# Antibody Fv design against a Rhodobacterales helix-turn-helix domain

The binder covers a short stretch of helix and loop on a helix-turn-helix domain protein from Rhodobacterales, a surface rich in lysine, arginine and histidine. Every structure and binding outcome here is computed, and none comes from measurement.

Target: MKSFQNVQNGRSPNSPEMMDRNMRPSEAASYTGLSESTLAKLRMRHKRDHGPRYIKISGCVIYRRSDLDDWMDQHVVGGAGK

Starting Fv: VH: QVQLVQSGAEVKKPGSSVKVSCKASGGTEKGYSDSWVRQAPGQGLEWMGSIGVNRGEKNYAQKFQGRVTITADESTSTAYMELSSLRSEDTAVYYCARFNGLAFDHWGQGTLVTVSS VL: DIQMTQSPSSVSASVGDRVTITCRASQGVDNELNWYQQKPGKAPKLLIYAASTLQSGVPSRFSGSGSGTDFTLTISSLQPEDFATYYCQQDYDMFTFGQGTKVEIK

Backbone model:
């Protein structure tokens, strides 16, 4: 349902719409610091409920930066102090 | 930590169905288990199927396709597994278990289902 | 389906012994291999995930190794509480368990 985005995030002067991007798997791997193989495994049917949301159009996989950020935020360890 | 508490033992006749529940409590995670695993007496563990805790997508082991139905009720934090057309070889302990993306790190206490005439 | 075959089916051992259990996958599963301990009447307990990563709270005498098709669980010095059945489980494509290895008192 909802992620841990209930905190009113202090978004930069750039709006979310202006900063959001469509990324191919290779760009998403660079952005997240994960391998393309890891992202692909997270798209497998038995695991994709635990991976980032993605868009599939005509067999092409696309990630939005906001979906990757939301997913990574769920995996933060050590609290929100920094 | 999340706890998974299952419904009690059941005795069933061949040809009938059984529905086992698994209620999640405690913790901050979503409120239902995502997999069901059974174990016949003296035997190993056998994954039956899953329902995605975030998206509701169902996956079933080939062996149980057509006989097992896994559902969840988010409002009560409860998952259900229904197995139909029961046979004596379905006598087993049925576990709910949560897959965290890496492993099954939380398990219910198990529900004994006995199928006998 | 990916079949997981454990060896041996059982082992008789004494406290203090080093115990080694192997698990073979019918096809490559990278490092997506987990180990569980189960005592009679209890649910399984996760020991190791991702082939070699120890679950929080699990004693360091347990270790896992391997990748691809061949995996090993090692208990470096068997303790009284380690007499149990151990299962490997792959999560590369759906989920399948090995048939189990029972470690019992000699």

Numbering is sequential along each chain. Binder residues are marked VH or VL, and unmarked residues belong to the target. At the start, VH CDR-H2 sits around R45, R48 and D49, while CDR-H3 meets K47 and H50. VL covers K41, R45, H46 and K47. Each mutant is made from and compared with the template, the best design so far.

## 1. VH E57->Q / VL D93->K

As a result of VH E57->Q / VL D93->K, predicted affinity drops sharply. The mutant has no reliable docked structure. In the template, VH E57 forms a salt bridge with R48, and VL D93 grazes M44 and H46. Removing both acids and adding a lysine plausibly suits this basic surface poorly, though their shares cannot be separated.

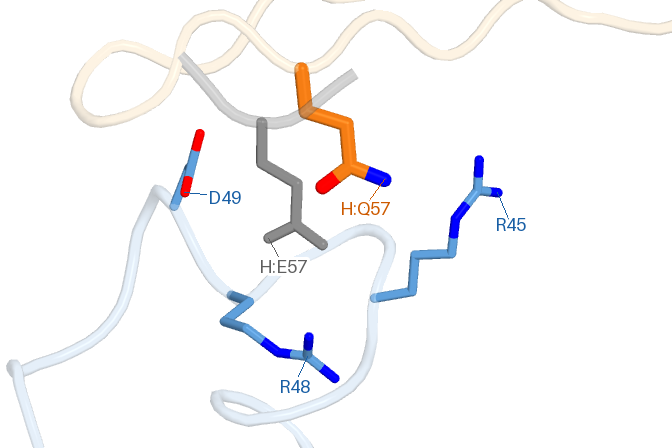
VH E57->Q with target R45, R48 and D49; close-ups show the old side chain in gray, the new one in orange and target residues in blue. Each close-up shows one of several predicted models, with close polar atoms joined by dashes; the description keeps to bonds found in a majority of the models.

## 2. VH N100->H / VH G101->D

Checked in silico, VH N100->H / VH G101->D looks like a wash. Both original CDR-H3 residues brush H50, and VH G101 also brushes K47. Neither replacement holds a contact, so the added acid finds no partner. Elsewhere, VL D93 settles against M44 and VL Y92 loses its backbone hydrogen bond to H46.

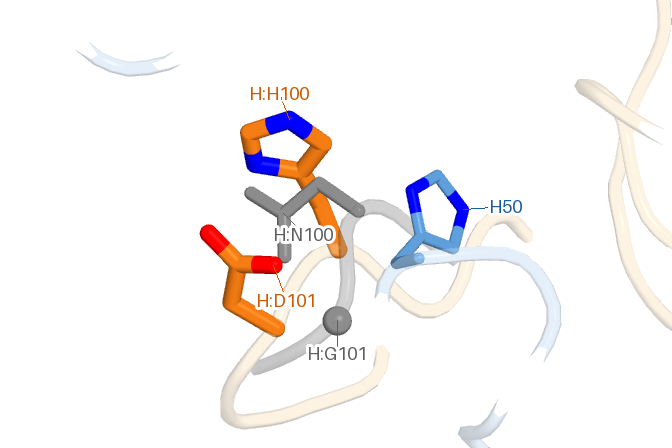
VH N100->H / VH G101->D with target H50.

## 3. VH G52->A / VH R55->Y

What VH G52->A / VH R55->Y produces is essentially unaltered predicted binding. In CDR-H2, VH Y55 rests on R48 and D49 but gives up the arginine's hydrogen bonds to them, and VH N54 and VL Y92 each lose a hydrogen bond. New packing may compensate: VH A52 lies against D49, and VH D34 against H50.

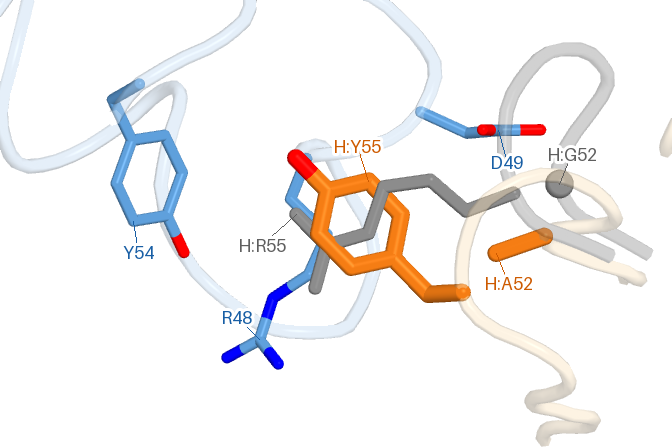
VH G52->A / VH R55->Y with target R48, D49 and Y54, the old binder laid onto the new pose.

## 4. VH E57->Y / VH N59->D

The VH E57->Y / VH N59->D mutant is predicted to bind far more loosely than the template. It cannot be placed on the target with confidence. Tyrosine cannot make the R48 salt bridge, and aspartate lacks the amide with which VH N59 can donate a hydrogen bond to the R45 backbone. Net charge is unchanged, which suggests that where an acid sits matters.

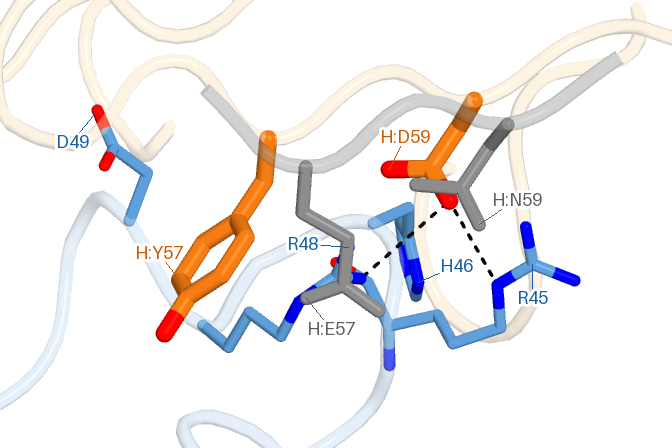
VH E57->Y / VH N59->D with target R45, H46, R48 and D49.

## 5. VH K30->P / VL D93->N

VH K30->P / VL D93->N is neutral for predicted binding. VH position 30, in CDR-H1, stays off the target. VL N93 packs against M44, which the aspartate only grazes, and VH N59 adds a hydrogen bond to R45. A negative charge at VL 93 therefore appears dispensable in this template.

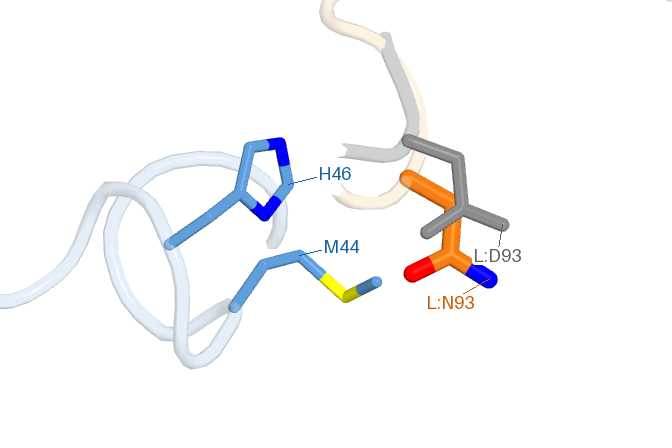
VL D93->N with target M44 and H46.

## 6. VH R55->Y / VH A103->G

With VH R55->Y / VH A103->G, computed affinity decreases. No dependable pose emerges. The tyrosine again displaces an arginine that hydrogen-bonds to the R48 backbone, while VH A103 has no steady contact to lose. Since VH Y55 is tolerated alongside VH A52, either it needs that neighbor or the new glycine loosens CDR-H3; the contacts cannot decide.

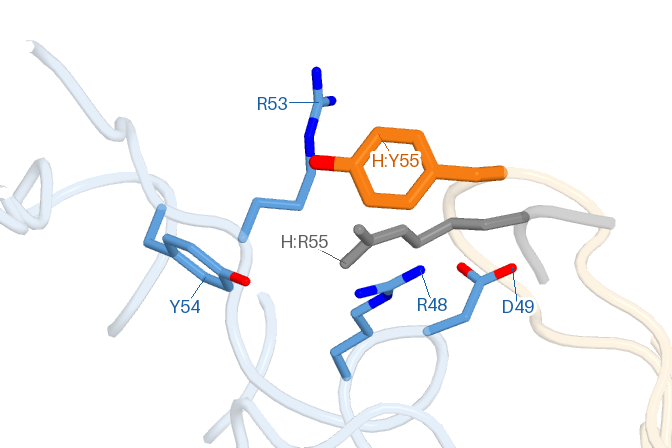
VH R55->Y with target R48, D49, R53 and Y54.

## 7. VH G101->L / VL E32->D

Modelled in silico, VH G101->L / VL E32->D looks like an upgrade, and it becomes the template. Where glycine offers almost nothing, VH L101 packs against L42, K47 and H50. The shorter VL D32, in CDR-L1, keeps the salt bridge to K41 but loses the one to K47. VL Y92 trades its H46 hydrogen bond for packing on K41, and VL D93 meets M44. The leucine's nonpolar contact is a plausible source of the gain, though the changes are not tested separately.

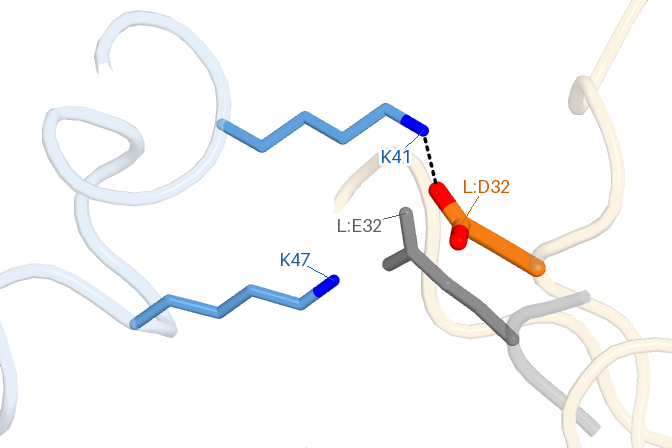
VL E32->D with target K41 and K47.

## 8. VH G52->N / VH R55->D

What VH G52->N / VH R55->D yields is much weaker predicted binding. The mutant finds no convincing pose. In the template, VH R55 hydrogen-bonds to the backbone of R48 and G51, despite the like charge of nearby R53. Aspartate cannot donate those bonds and may repel D49. Asparagine may also crowd the spot where VH G52 skims D49.

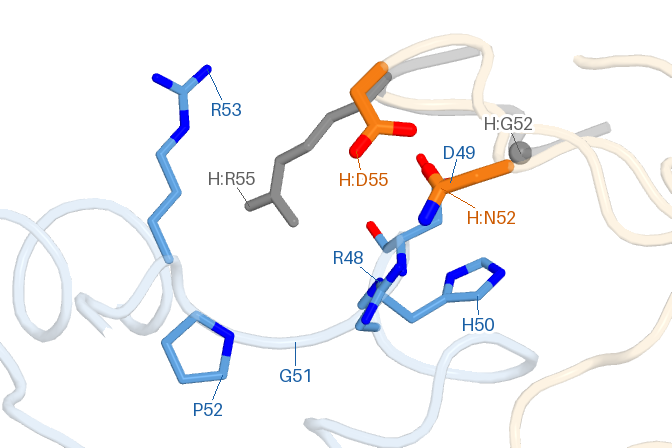
VH G52->N / VH R55->D with target R48, D49, H50, G51, P52 and R53, the mutant laid onto the template's pose.

## 9. VH V53->S / VL M94->Q

The VH V53->S / VL M94->Q mutant is predicted to bind more tightly than the template, and replaces it. VH S53 keeps the backbone hydrogen bond to D49. In CDR-L3, VL Q94 keeps its R45 packing and backbone bond to H46, but no longer packs on H46. VH R55 and VH G56 gain hydrogen bonds to D49, while VH N59 loses its bond to the R45 backbone. The benefit may be indirect, with CDR-H2 closing more snugly around D49.

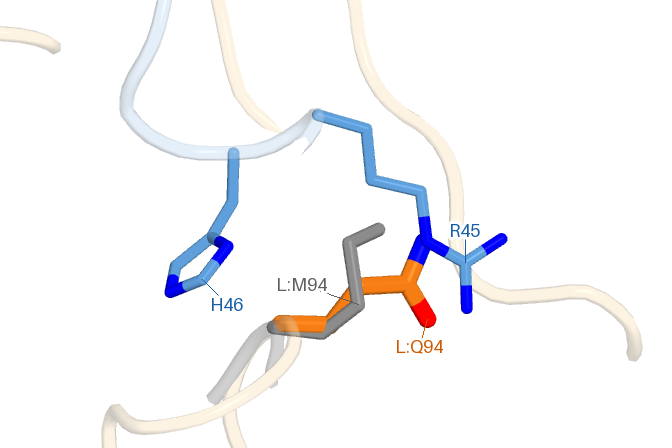
VL M94->Q with target R45 and H46.

## 10. VH L101->G / VL Y92->D

VH L101->G / VL Y92->D is strongly unfavorable for predicted binding. Glycine gives up the packing against L42, K47 and H50, leaving only a faint touch on H50. VH N54 and VH E57 also lose contacts with D49. VL D92 replaces the tyrosine's packing on K41 with a salt bridge, and VL D32 regains K47. These extra ion pairs apparently cannot make up for the lost packing.

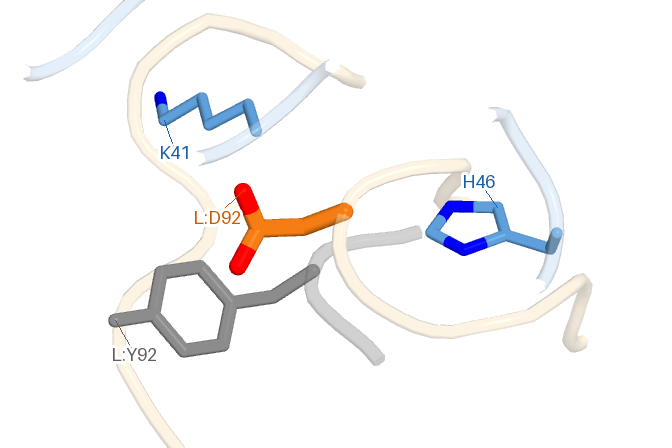
VL Y92->D with target K41 and H46.

## 11. VH G31->V / VH N54->Q

Following VH G31->V / VH N54->Q, predicted affinity increases, and this mutant becomes the template. In CDR-H1, VH G31 only skims H50, whereas valine packs on H50 and reaches the helix bearing Q74 and H75. The longer VH Q54 extends the hydrogen bonding from the D49 backbone to that of H50 and G51. VH S33 now packs on H50, and VH E57 on R48. Both changes add contacts, so either or both may carry the gain.

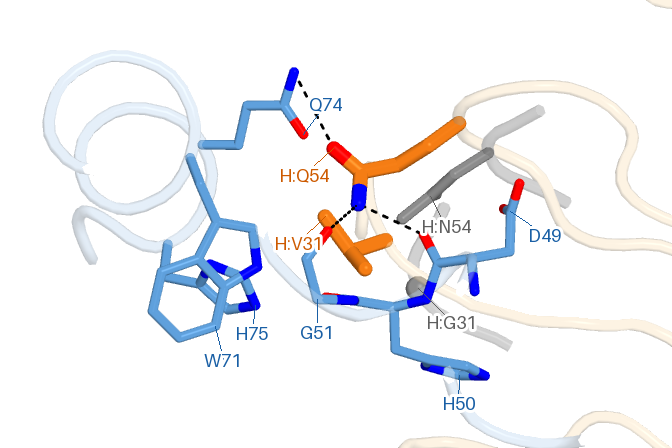
VH G31->V / VH N54->Q with target D49, H50, G51, W71, Q74 and H75.

## 12. VH T28->R / VL T53->S

Assessed computationally, VH T28->R / VL T53->S looks about even with the template. Neither position, one in CDR-H1 and one in CDR-L2, holds a target contact before or after. An added positive charge seems tolerable this far from the basic surface.

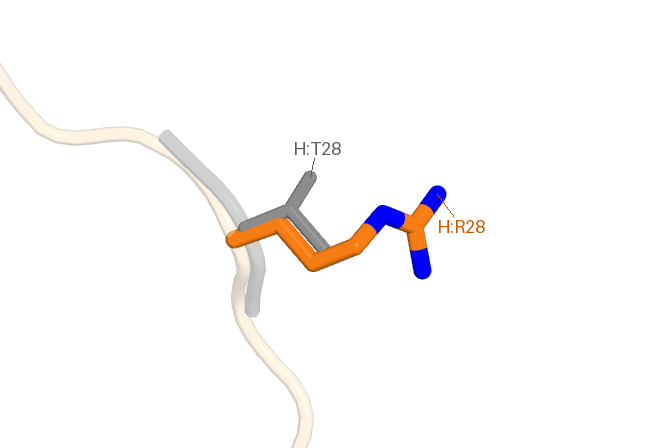
VH T28->R, with no target residue close enough to draw.

## 13. VH S33->G / VH E57->Y

What VH S33->G / VH E57->Y gives is far weaker modelled binding. Glycine removes the serine's hydrogen bond and packing with H50, and VH V31 slips off H50 and H75. VH Y57 stays on D49 but loses both the salt bridge and the packing with R48. CDR-H2 rearranges its hydrogen bonds, including a new one from VH S53 to H50, without making up the loss. Every mutant lacking VH E57 fares badly, although each carries a second change.

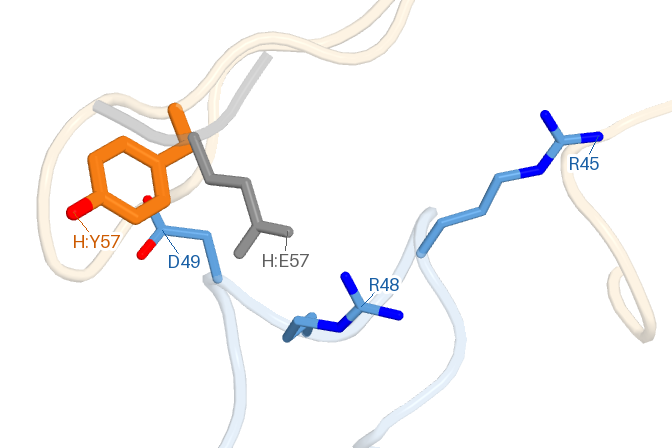
VH E57->Y with target R45, R48 and D49.

## 14. VH F99->Y / VH L101->A

The VH F99->Y / VH L101->A mutant is expected to bind much more loosely than the template. VH Y99 packs on K47 and H50 just as phenylalanine does, but VH A101 reaches only H50, releasing L42 and K47. VH S33 and VH Q54 also lose contacts with H50. As with the return to glycine, this points to a need for bulk at VH 101, though a cost from the tyrosine hydroxyl remains possible.

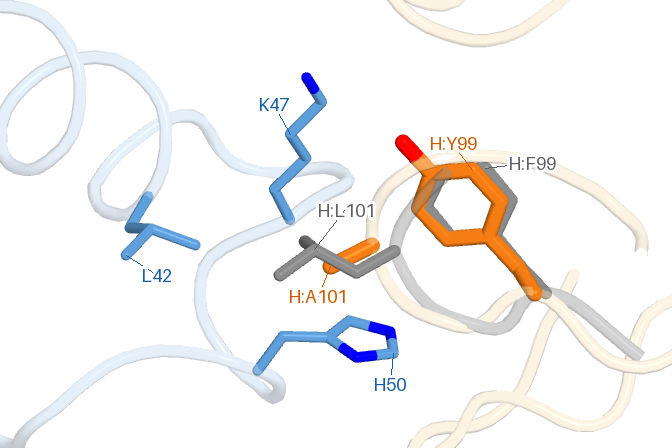
VH F99->Y / VH L101->A with target L42, K47 and H50.

## 15. VH N59->Q / VL F95->A

VH N59->Q / VL F95->A is unfavorable for predicted binding. VH Q59 keeps the packing on R45 and H46 and adds a hydrogen bond to the R45 backbone. VL A95 loses the phenylalanine's contact with H46. The backbone bonding to H46 shifts from VL Q94 to VL Y92 and VL D93, and the latter leaves M44. Removing the ring beside H46 is the likelier cause.

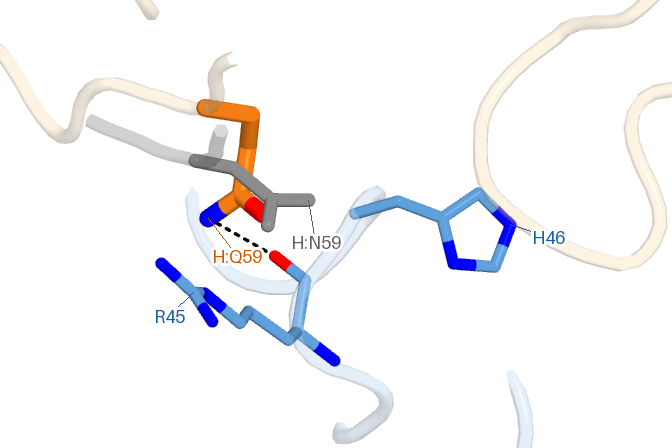
VH N59->Q with target R45 and H46.

## What the target wants from a binder

The best design is mutant 11, which carries VH G31->V / VH V53->S / VH N54->Q / VH G101->L / VL E32->D / VL M94->Q. It is predicted to bind far better than the start, with moderate confidence in the modelled interface.

Final Fv: VH: QVQLVQSGAEVKKPGSSVKVSCKASGGTEKVYSDSWVRQAPGQGLEWMGSIGSQRGEKNYAQKFQGRVTITADESTSTAYMELSSLRSEDTAVYYCARFNLLAFDHWGQGTLVTVSS VL: DIQMTQSPSSVSASVGDRVTITCRASQGVDNDLNWYQQKPGKAPKLLIYAASTLQSGVPSRFSGSGSGTDFTLTISSLQPEDFATYYCQQDYDQFTFGQGTKVEIK

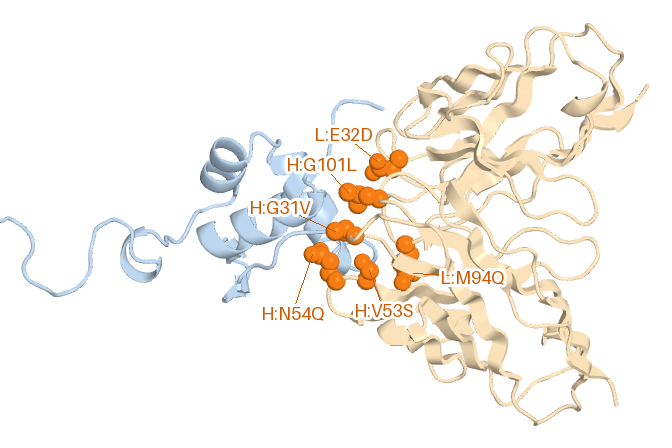
The whole final complex, with the target in pale blue, the binder in pale orange and side chains that differ from the start as orange spheres.

The predictions favor nonpolar contact around the target's histidines: VH L101 across L42, K47 and H50, VH F99 on K47 and H50, VH V31 between H50 and the Q74–H75 helix, and VL F95 on H46. Small, polar VH S33 adds a hydrogen bond to H50.

They also favor a CDR-H2 that cradles D49 with its backbone, while VH Q54 and VH R55 donate hydrogen bonds to the target backbone from R48 to G51. Acids belong where they have partners: VH E57 with R48, VL D30 and VL D32 with K41, and VL D91 with K47.

Because all changes come in pairs, the cautions are inferences. The predictions argue against shrinking VH L101 or VL F95, removing VH S33 or VH E57, placing aspartate at VH 55 or VH 59, and putting lysine at VL 93. Extra acid alone brings no predicted gain, particularly when it costs packing.